Side-chain recognition at the surface of a DUF7079 protein

The target was a DUF7079 domain-containing protein from Verrucomicrobiota, and the sequence used may represent a single domain of it. Its site lay across helices and loops, where aromatic and aliphatic side chains stood among basic ones. The binder was a 78-residue minibinder that faced this surface chiefly with two helices and nearby loops.

Target sequence: MKPTESQIKERLPIWKALSEFFLDTELQQENLERIARILAASDHSEDELENILICEVCRGCRINALLPAGEWVSFDEDWLVERIGPYYGRQVWFKRLFIWRHRWIYDDKWKKVRPRIAEIRAQKIHLC

Starting binder sequence: QENEIEILSMERDGGYWNVKFRFGNKTFYLSVPEEDADDLDEFLAFFAEFASKSLDFALRLFEEDFSDGDPSLSFEDN

Predicted complex (target, then binder):
């Protein structure tokens, strides 16, 4: 099912940020911090962001980690929409199997980013 | 224990696909909503990959994934 233009506009910053986990280049600490700030600015909970990572981004981008190395600095936006769009809002009904098969690609990066999202959001609460 | 899935039947009923398949000495009964059926080939490939290494491990993962019964997976010894 194709997402609407409004749904794509809402999702695209999240998809771009999470898709960086699937590039064959090593992400530096400053890149992980930038990703965390983008995700923290979204209206999604950490659990929802993890679900988007697994069920939408990994579903569309996992092939990238399986291909030979190339010049993969970032994903083109139109490419992301074409690859991830079909999975918008869809769940993986064999989710634990899917996670077990693919978590080697993204898990170390997500484990660094997720706590940072929580910290950034907690700092914003204290600024009231 | 065989390393291949043998599809025994595939029938559409009431908005679901009902798939009966064999792996090793067990027969499996999978029921998947039609809207999720596009992923069926991917699921079966992952099943074969994991079950070939350890059927007990694969069954445990599936039991956890299918504990609420929609989709559903059950099996019996042949």
């Amino acid at each position: 099912m194709k997402p609407t233009e409004s749904q794509i506009k809402e999702r695209l910053p999240i998809w771009k940020a999470l898709s960086e986990f699937f590039l064959d280049t090593e992400l530096q600490q400053e890149n992980l911090e930038r990703i965390a700030r983008i995700l923290a600015a979204s209206d999604h909970s950490e659990d929802e962001l993890e679900n988007i990572l697994i069920c939408e981004v990994c579903r569309g981008c996992r092939i990238n980690a399986l291909l030979p190395a190339g010049e993969w600095v970032s994903f083109d936006e139109d490419w992301l929409v074409e690859r991830i769009g079909p999975y918008y809002g869809r769940q993986v009904w064999f989710k634990r199997l899917f996670i077990w098969r693919h978590r080697w690609i993204y898990d170390d990066k997500w484990k660094k980013v997720r706590p940072r999202i929580a910290e950034i959001r907690a700092q914003k609460i204290h600024l009231c | 224990q065989e390393n291949e899935i043998e599809i025994l039947s595939m029938e559409r009923d009431g908005g679901y696909w009902n798939v009966k398949f064999r792996f090793g000495n067990k027969t499996f009964y999978l029921s998947v909503p039609e809207e999720d059926a596009d992923d069926l080939d991917e699921f079966l490939a992952f099943f074969a990959e994991f079950a070939s290494k350890s059927l007990d491990f694969a069954l445990r993962l599936f039991e956890e994934d299918f504990s609420d019964g929609d989709p559903s997976l059950s099996f019996e010894d042949n």

Nothing was measured in the laboratory, and all structures and effects on binding were computed. Each design was made from, and compared with, the best one so far, called the current lead.

The first design carried E49→K in the binder's first helix, where the glutamate had formed a salt bridge with target R101. Set against the starting lead, the variant was predicted to be a weaker binder. It could not be placed on the target with confidence, plausibly because an attractive charge pair had become a repulsive one.

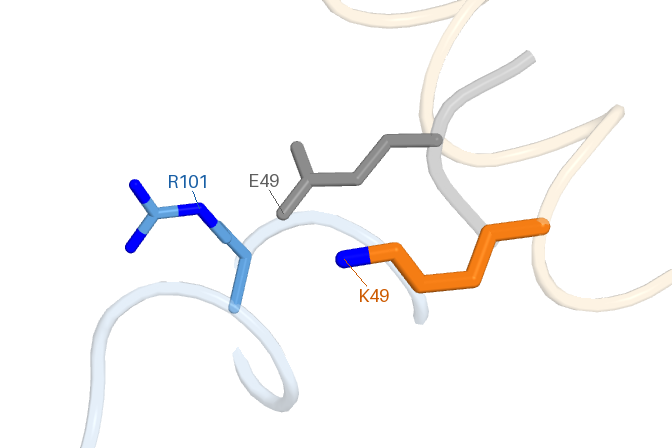
The E49→K replacement beside target R101, with the old side chain in gray, the new one in orange and the target in blue. Here and below, any dashes link polar atoms that lie close in one sampled model; some don't hold up in repeat predictions, and the text doesn't count them.

In the second helix, F57→M replaced a ring that had rested against target W100. Affinity was expected to stay about where it was. The methionine found no lasting partner, and contacts from binder L30 to target W93 and binder F62 to target L97 also lapsed. These contacts apparently contributed little, and the lead was unchanged.

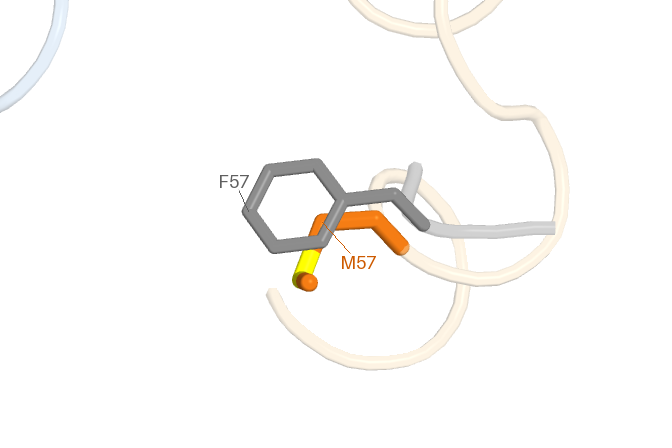
The F57→M replacement, with the old binder laid onto the new pose and no target residue near enough to draw.

F47→W enlarged a first-helix residue that had only grazed target L97. The variant's predicted affinity decreased, and no reliable complex emerged. Since the phenylalanine had hardly met the target, the larger indole may have disturbed the binder's own packing.

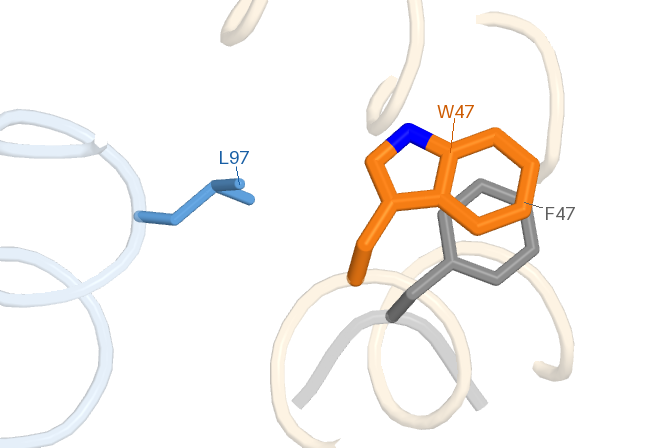
The F47→W replacement near target L97.

The next design combined V32→W + E42→W. The valine, on the binder's third strand, had touched target W93, while the first-helix glutamate had paired with target R59 and R62 and lain against F94. The computed outcome for engagement of the target was a loss, with the binding mode left uncertain. Crowding by the large rings was a possible cause, but neither replacement could be blamed individually.

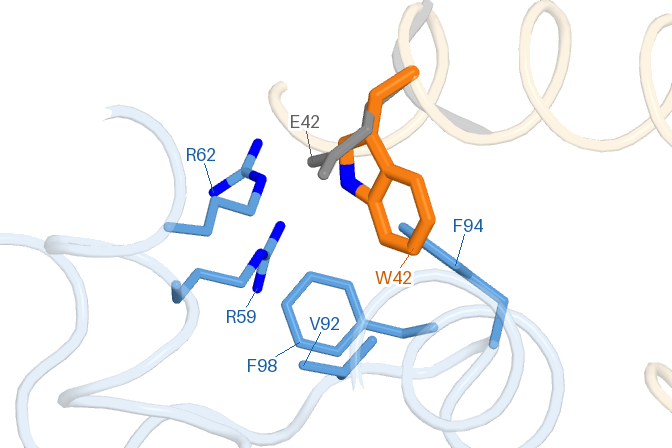
The E42→W replacement among target R59, R62, F94 and F98, with the variant laid onto the earlier design's pose.

F62→Y added a hydroxyl to a second-helix ring that had contacted target L97. The variant was modelled as roughly equivalent to the current lead, which was retained. The tyrosine made no persistent contact, but binder L61 reached target L97 and binder D38 paired with target R90, perhaps making up the difference.

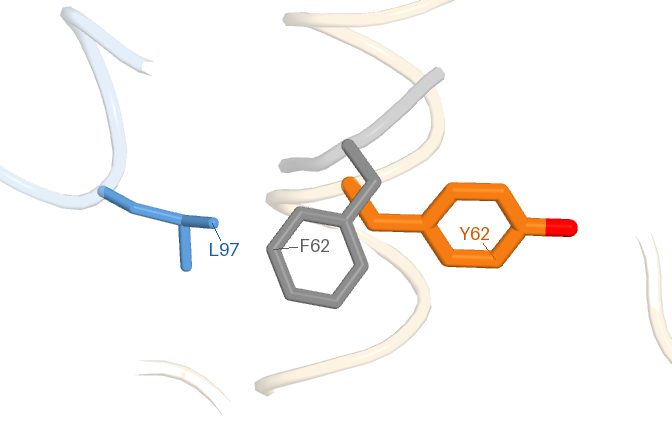
The F62→Y replacement beside target L97.

On the third strand, L30→F replaced a leucine that had leaned on target W93. With this replacement, affinity was expected to decrease. The model gave no trustworthy arrangement of the two proteins, so the cause was unclear, although a rigid ring may have fitted poorly in the space left by leucine.

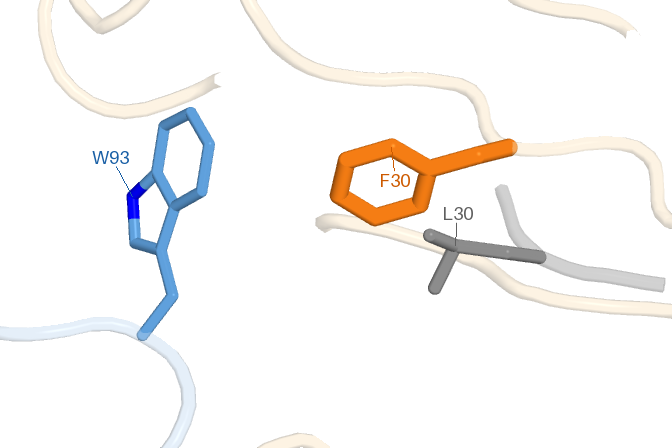
The L30→F replacement beside target W93.

E35→R reversed the charge of a loop residue that had made a backbone hydrogen bond to target R90. Predicted affinity was more or less maintained, and the lead stood. The arginine only brushed R90, while binder L61 gained contact with target L97 and binder L30 lost contact with target W93. The tolerance suggested that the glutamate's charge had done little at the interface.

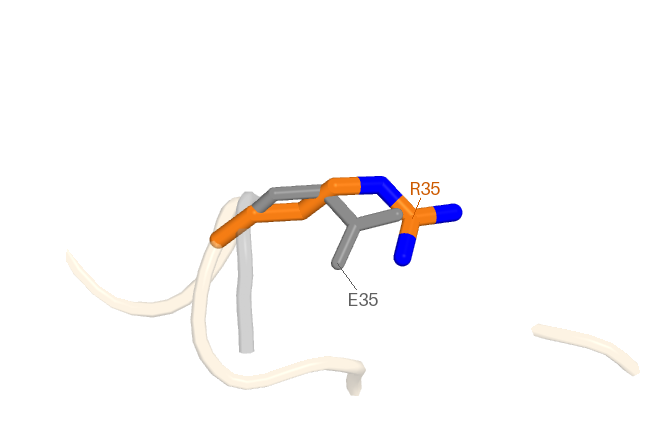
The E35→R replacement, with no target residue near enough to draw.

E42→M removed the first-helix carboxylate that had bridged target R59 and R62 and touched F94. The predicted outcome was an improvement, and this design became the current lead. The methionine lay against target R62, F94 and F98, and binder D38 formed a salt bridge with target R90. A flexible, nonpolar chain probably suited these aromatic neighbours better than a charge that had to shed water to approach them. The earlier tryptophan, accompanied by another replacement, left open whether greater bulk could serve.

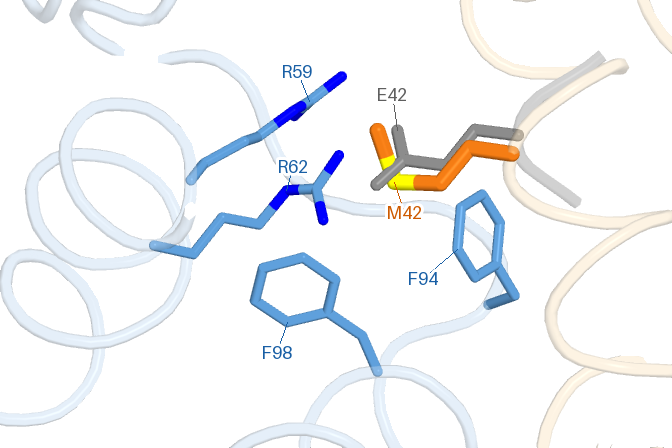
The E42→M replacement among target R59, R62, F94 and F98.

A turn farther along the helix, F46→I replaced a ring that had spanned target F94, L97, R101 and H102. The variant was predicted to be a stronger binder and took over as the lead. Isoleucine touched only L97 and R101. Binder F62 gained contact with target W93, while binder D65 lost a hydrogen bond to the backbone of target L97. The contacts alone did not explain the gain, though a smaller side chain may have let the helix sit more comfortably.

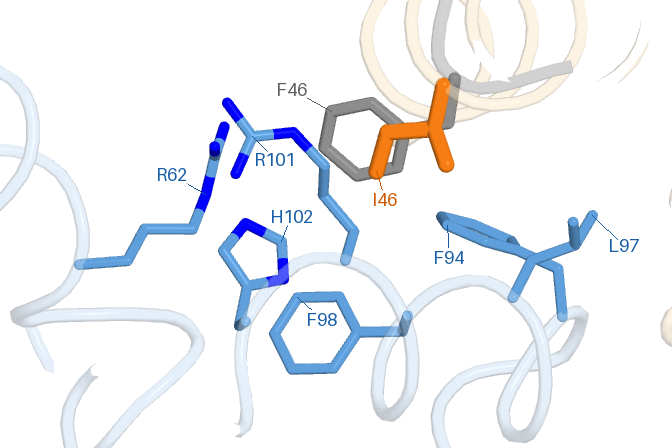
The F46→I replacement among target F94, L97, F98, R101 and H102.

D39→E lengthened an acidic loop residue that had formed a salt bridge with target R59 and touched F94. Affinity was expected to increase, and the replacement was carried forward. Glutamate kept both interactions, and binder D65 gained a salt bridge with target R96. The extra methylene may have allowed the carboxylate to reach R59 with less strain.

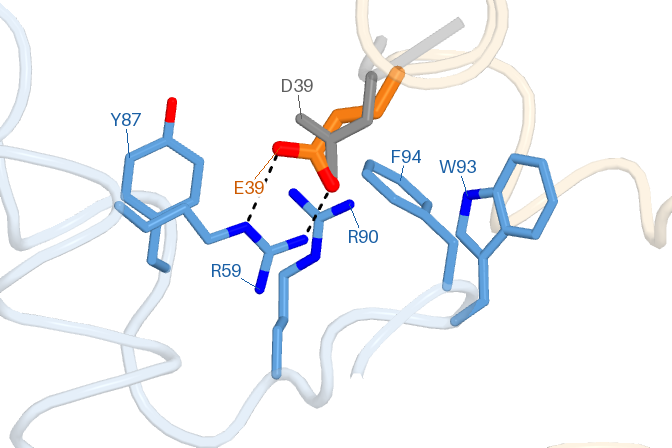
The D39→E replacement near target R59, R90, W93 and F94.

F43→M + F62→M exchanged a ring in each helix. Binder F43 had contacted target W93, F94 and L97, and binder F62 had contacted W93 and L97. The variant's predicted affinity increased, making it the current lead. M43 kept the same partners, whereas M62 kept only L97. Binder D65 gained contact with target F94 and regained its hydrogen bond to the L97 backbone, but lost its salt bridge with R96, and binder F50 drew away from L97. More pliable side chains may have eased the fit, although this comparison could not divide the credit.

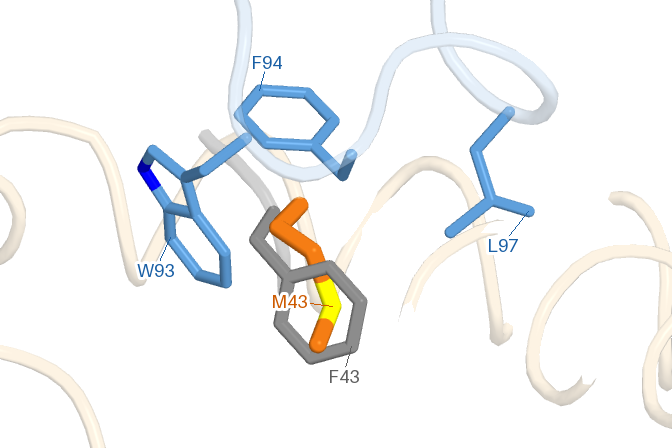
The F43→M replacement against target W93, F94 and L97.

M43→F restored the ring where methionine had met target W93, F94 and L97. The computed outcome was essentially no change, so the lead kept M43. Phenylalanine touched the same residues. Elsewhere, binder F50 regained target L97, binder L61 made a backbone hydrogen bond to target R96, and binder E39 lost contact with target F94. Position 43 seemed to accept either hydrophobic side chain, which pointed to F62→M as the likelier source of the preceding gain.

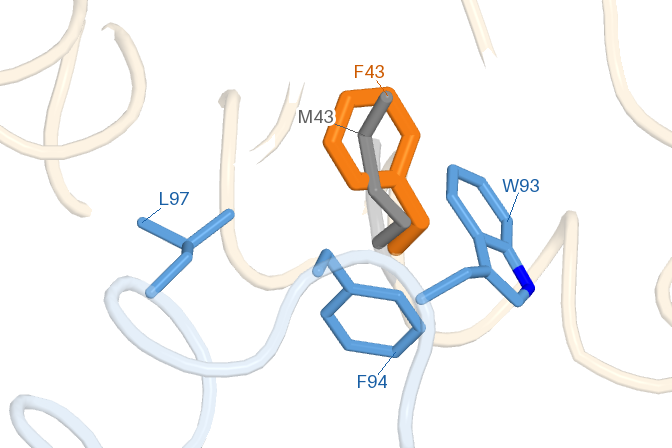
The M43→F replacement against target W93, F94 and L97.

F50→K put a charge in the first helix where a ring had lain against target W100 and R101. Set against the current lead, the variant was predicted to be a far weaker binder. Lysine retained only the W100 contact. It probably covered the indole less well and brought an unwelcome positive charge close to R101.

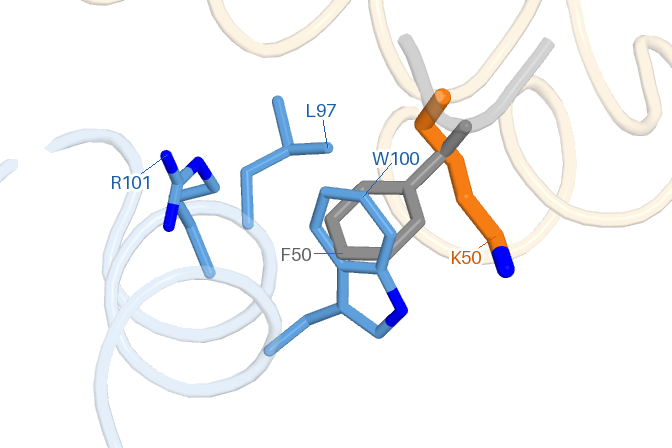
The F50→K replacement near target L97, W100 and R101.

F50→K + E64→Q joined the same replacement of the ring beside target W100 and R101 with neutralization of a second-helix glutamate that had paired with target R96. Affinity was expected to fall steeply. Here the lysine touched target L97, W100 and R101, the glutamine touched and hydrogen-bonded to R96, and binder D65 formed a salt bridge with R96. Restored contact evidently did not make lysine a substitute for phenylalanine. Because F50→K had caused a large loss alone, the effect of E64→Q remained unknown.

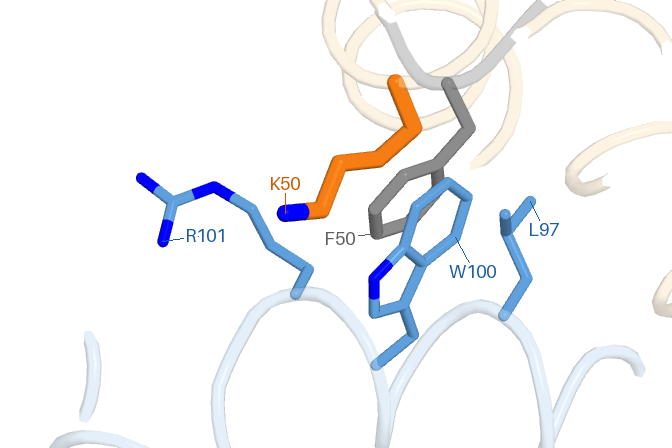
The F50→K replacement of the F50→K + E64→Q design, near target L97, W100 and R101.

M42→D introduced a short acid where methionine had nestled against target R62, F94 and F98. The variant's predicted affinity decreased. Aspartate formed a salt bridge with R62 but left both phenylalanines untouched. Together with the original glutamate, this suggested that nonpolar coverage was worth more here than ion pairing.

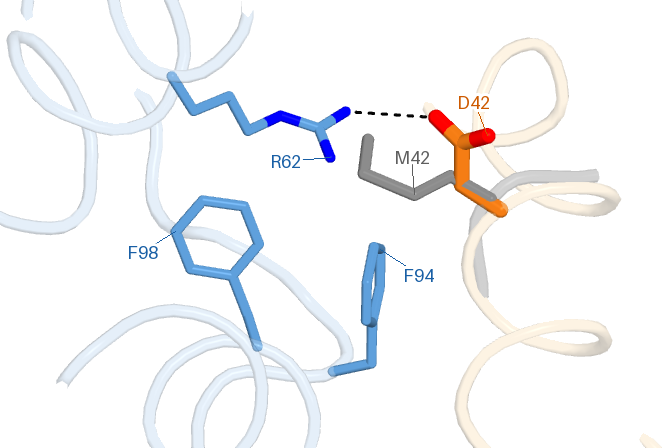
The M42→D replacement beside target R62, F94 and F98.

L40→W enlarged a first-helix residue that had made only glancing contact with target W93. The predicted outcome for engagement was a loss. The new indole did settle against W93, so the contacts offered no explanation, and its bulk may have carried a cost within the binder.

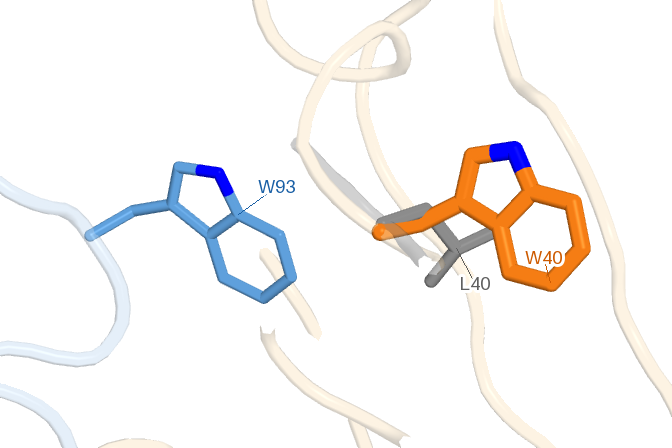
The L40→W replacement beside target W93.

In the second helix, L61→K replaced a leucine lodged against target R96, L97 and W100. The variant was predicted to be a much weaker binder than the current lead. Lysine kept L97 and W100 but lost R96. Although binder F50 gained target L97, binder M43 lost it, binder D65 lost its hydrogen bond to that residue's backbone, and binder E39 left target F94. A positive charge on a hydrophobic patch beside an arginine had probably unsettled the wider interface.

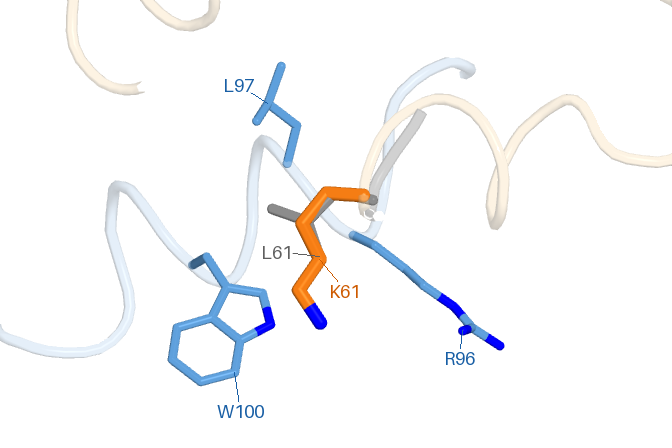
The L61→K replacement among target R96, L97 and W100.

The best design overall therefore carried D39→E + E42→M + F43→M + F46→I + F62→M. It was predicted to bind far better than the starting design, and its interface was modelled with confidence.

Final binder sequence: QENEIEILSMERDGGYWNVKFRFGNKTFYLSVPEEDADELDMMLAIFAEFASKSLDFALRLMEEDFSDGDPSLSFEDN

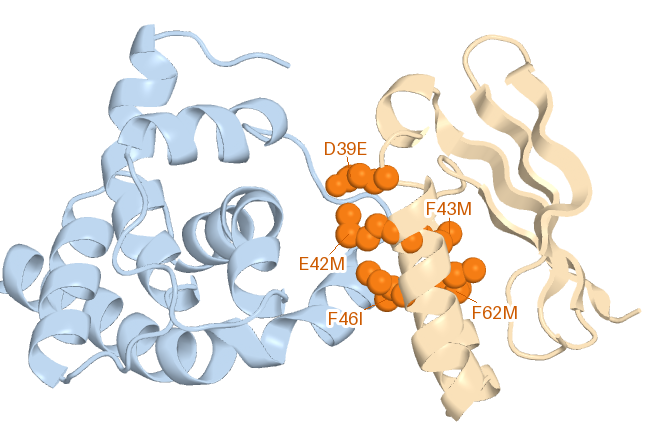
The whole final complex, with the target in pale blue, the binder in pale orange and side chains that differ from the start as orange spheres.

For this target, the predictions favored hydrophobic side chains of moderate size over target W93, F94, L97, F98 and W100. In the binder, that meant methionine at 42, methionine or phenylalanine at 43, isoleucine at 46, phenylalanine at 50, leucine at 61 and probably methionine at 62. Binder V32, D36, F66 and P71 completed the contact with target W93, while positions 35 and 57 tolerated the replacements tried.

Around this patch, the predictions favored acids facing the target's arginines, with glutamate at binder 39 for R59 and at 49 for R101. Binder E64 paired with target R96 and binder D65 held the adjoining backbone, though neither was tested alone. The choices to avoid were lysine at binder 49 and especially at 50 or 61, an acid at 42, and larger aromatic rings at 30, 40 or 47.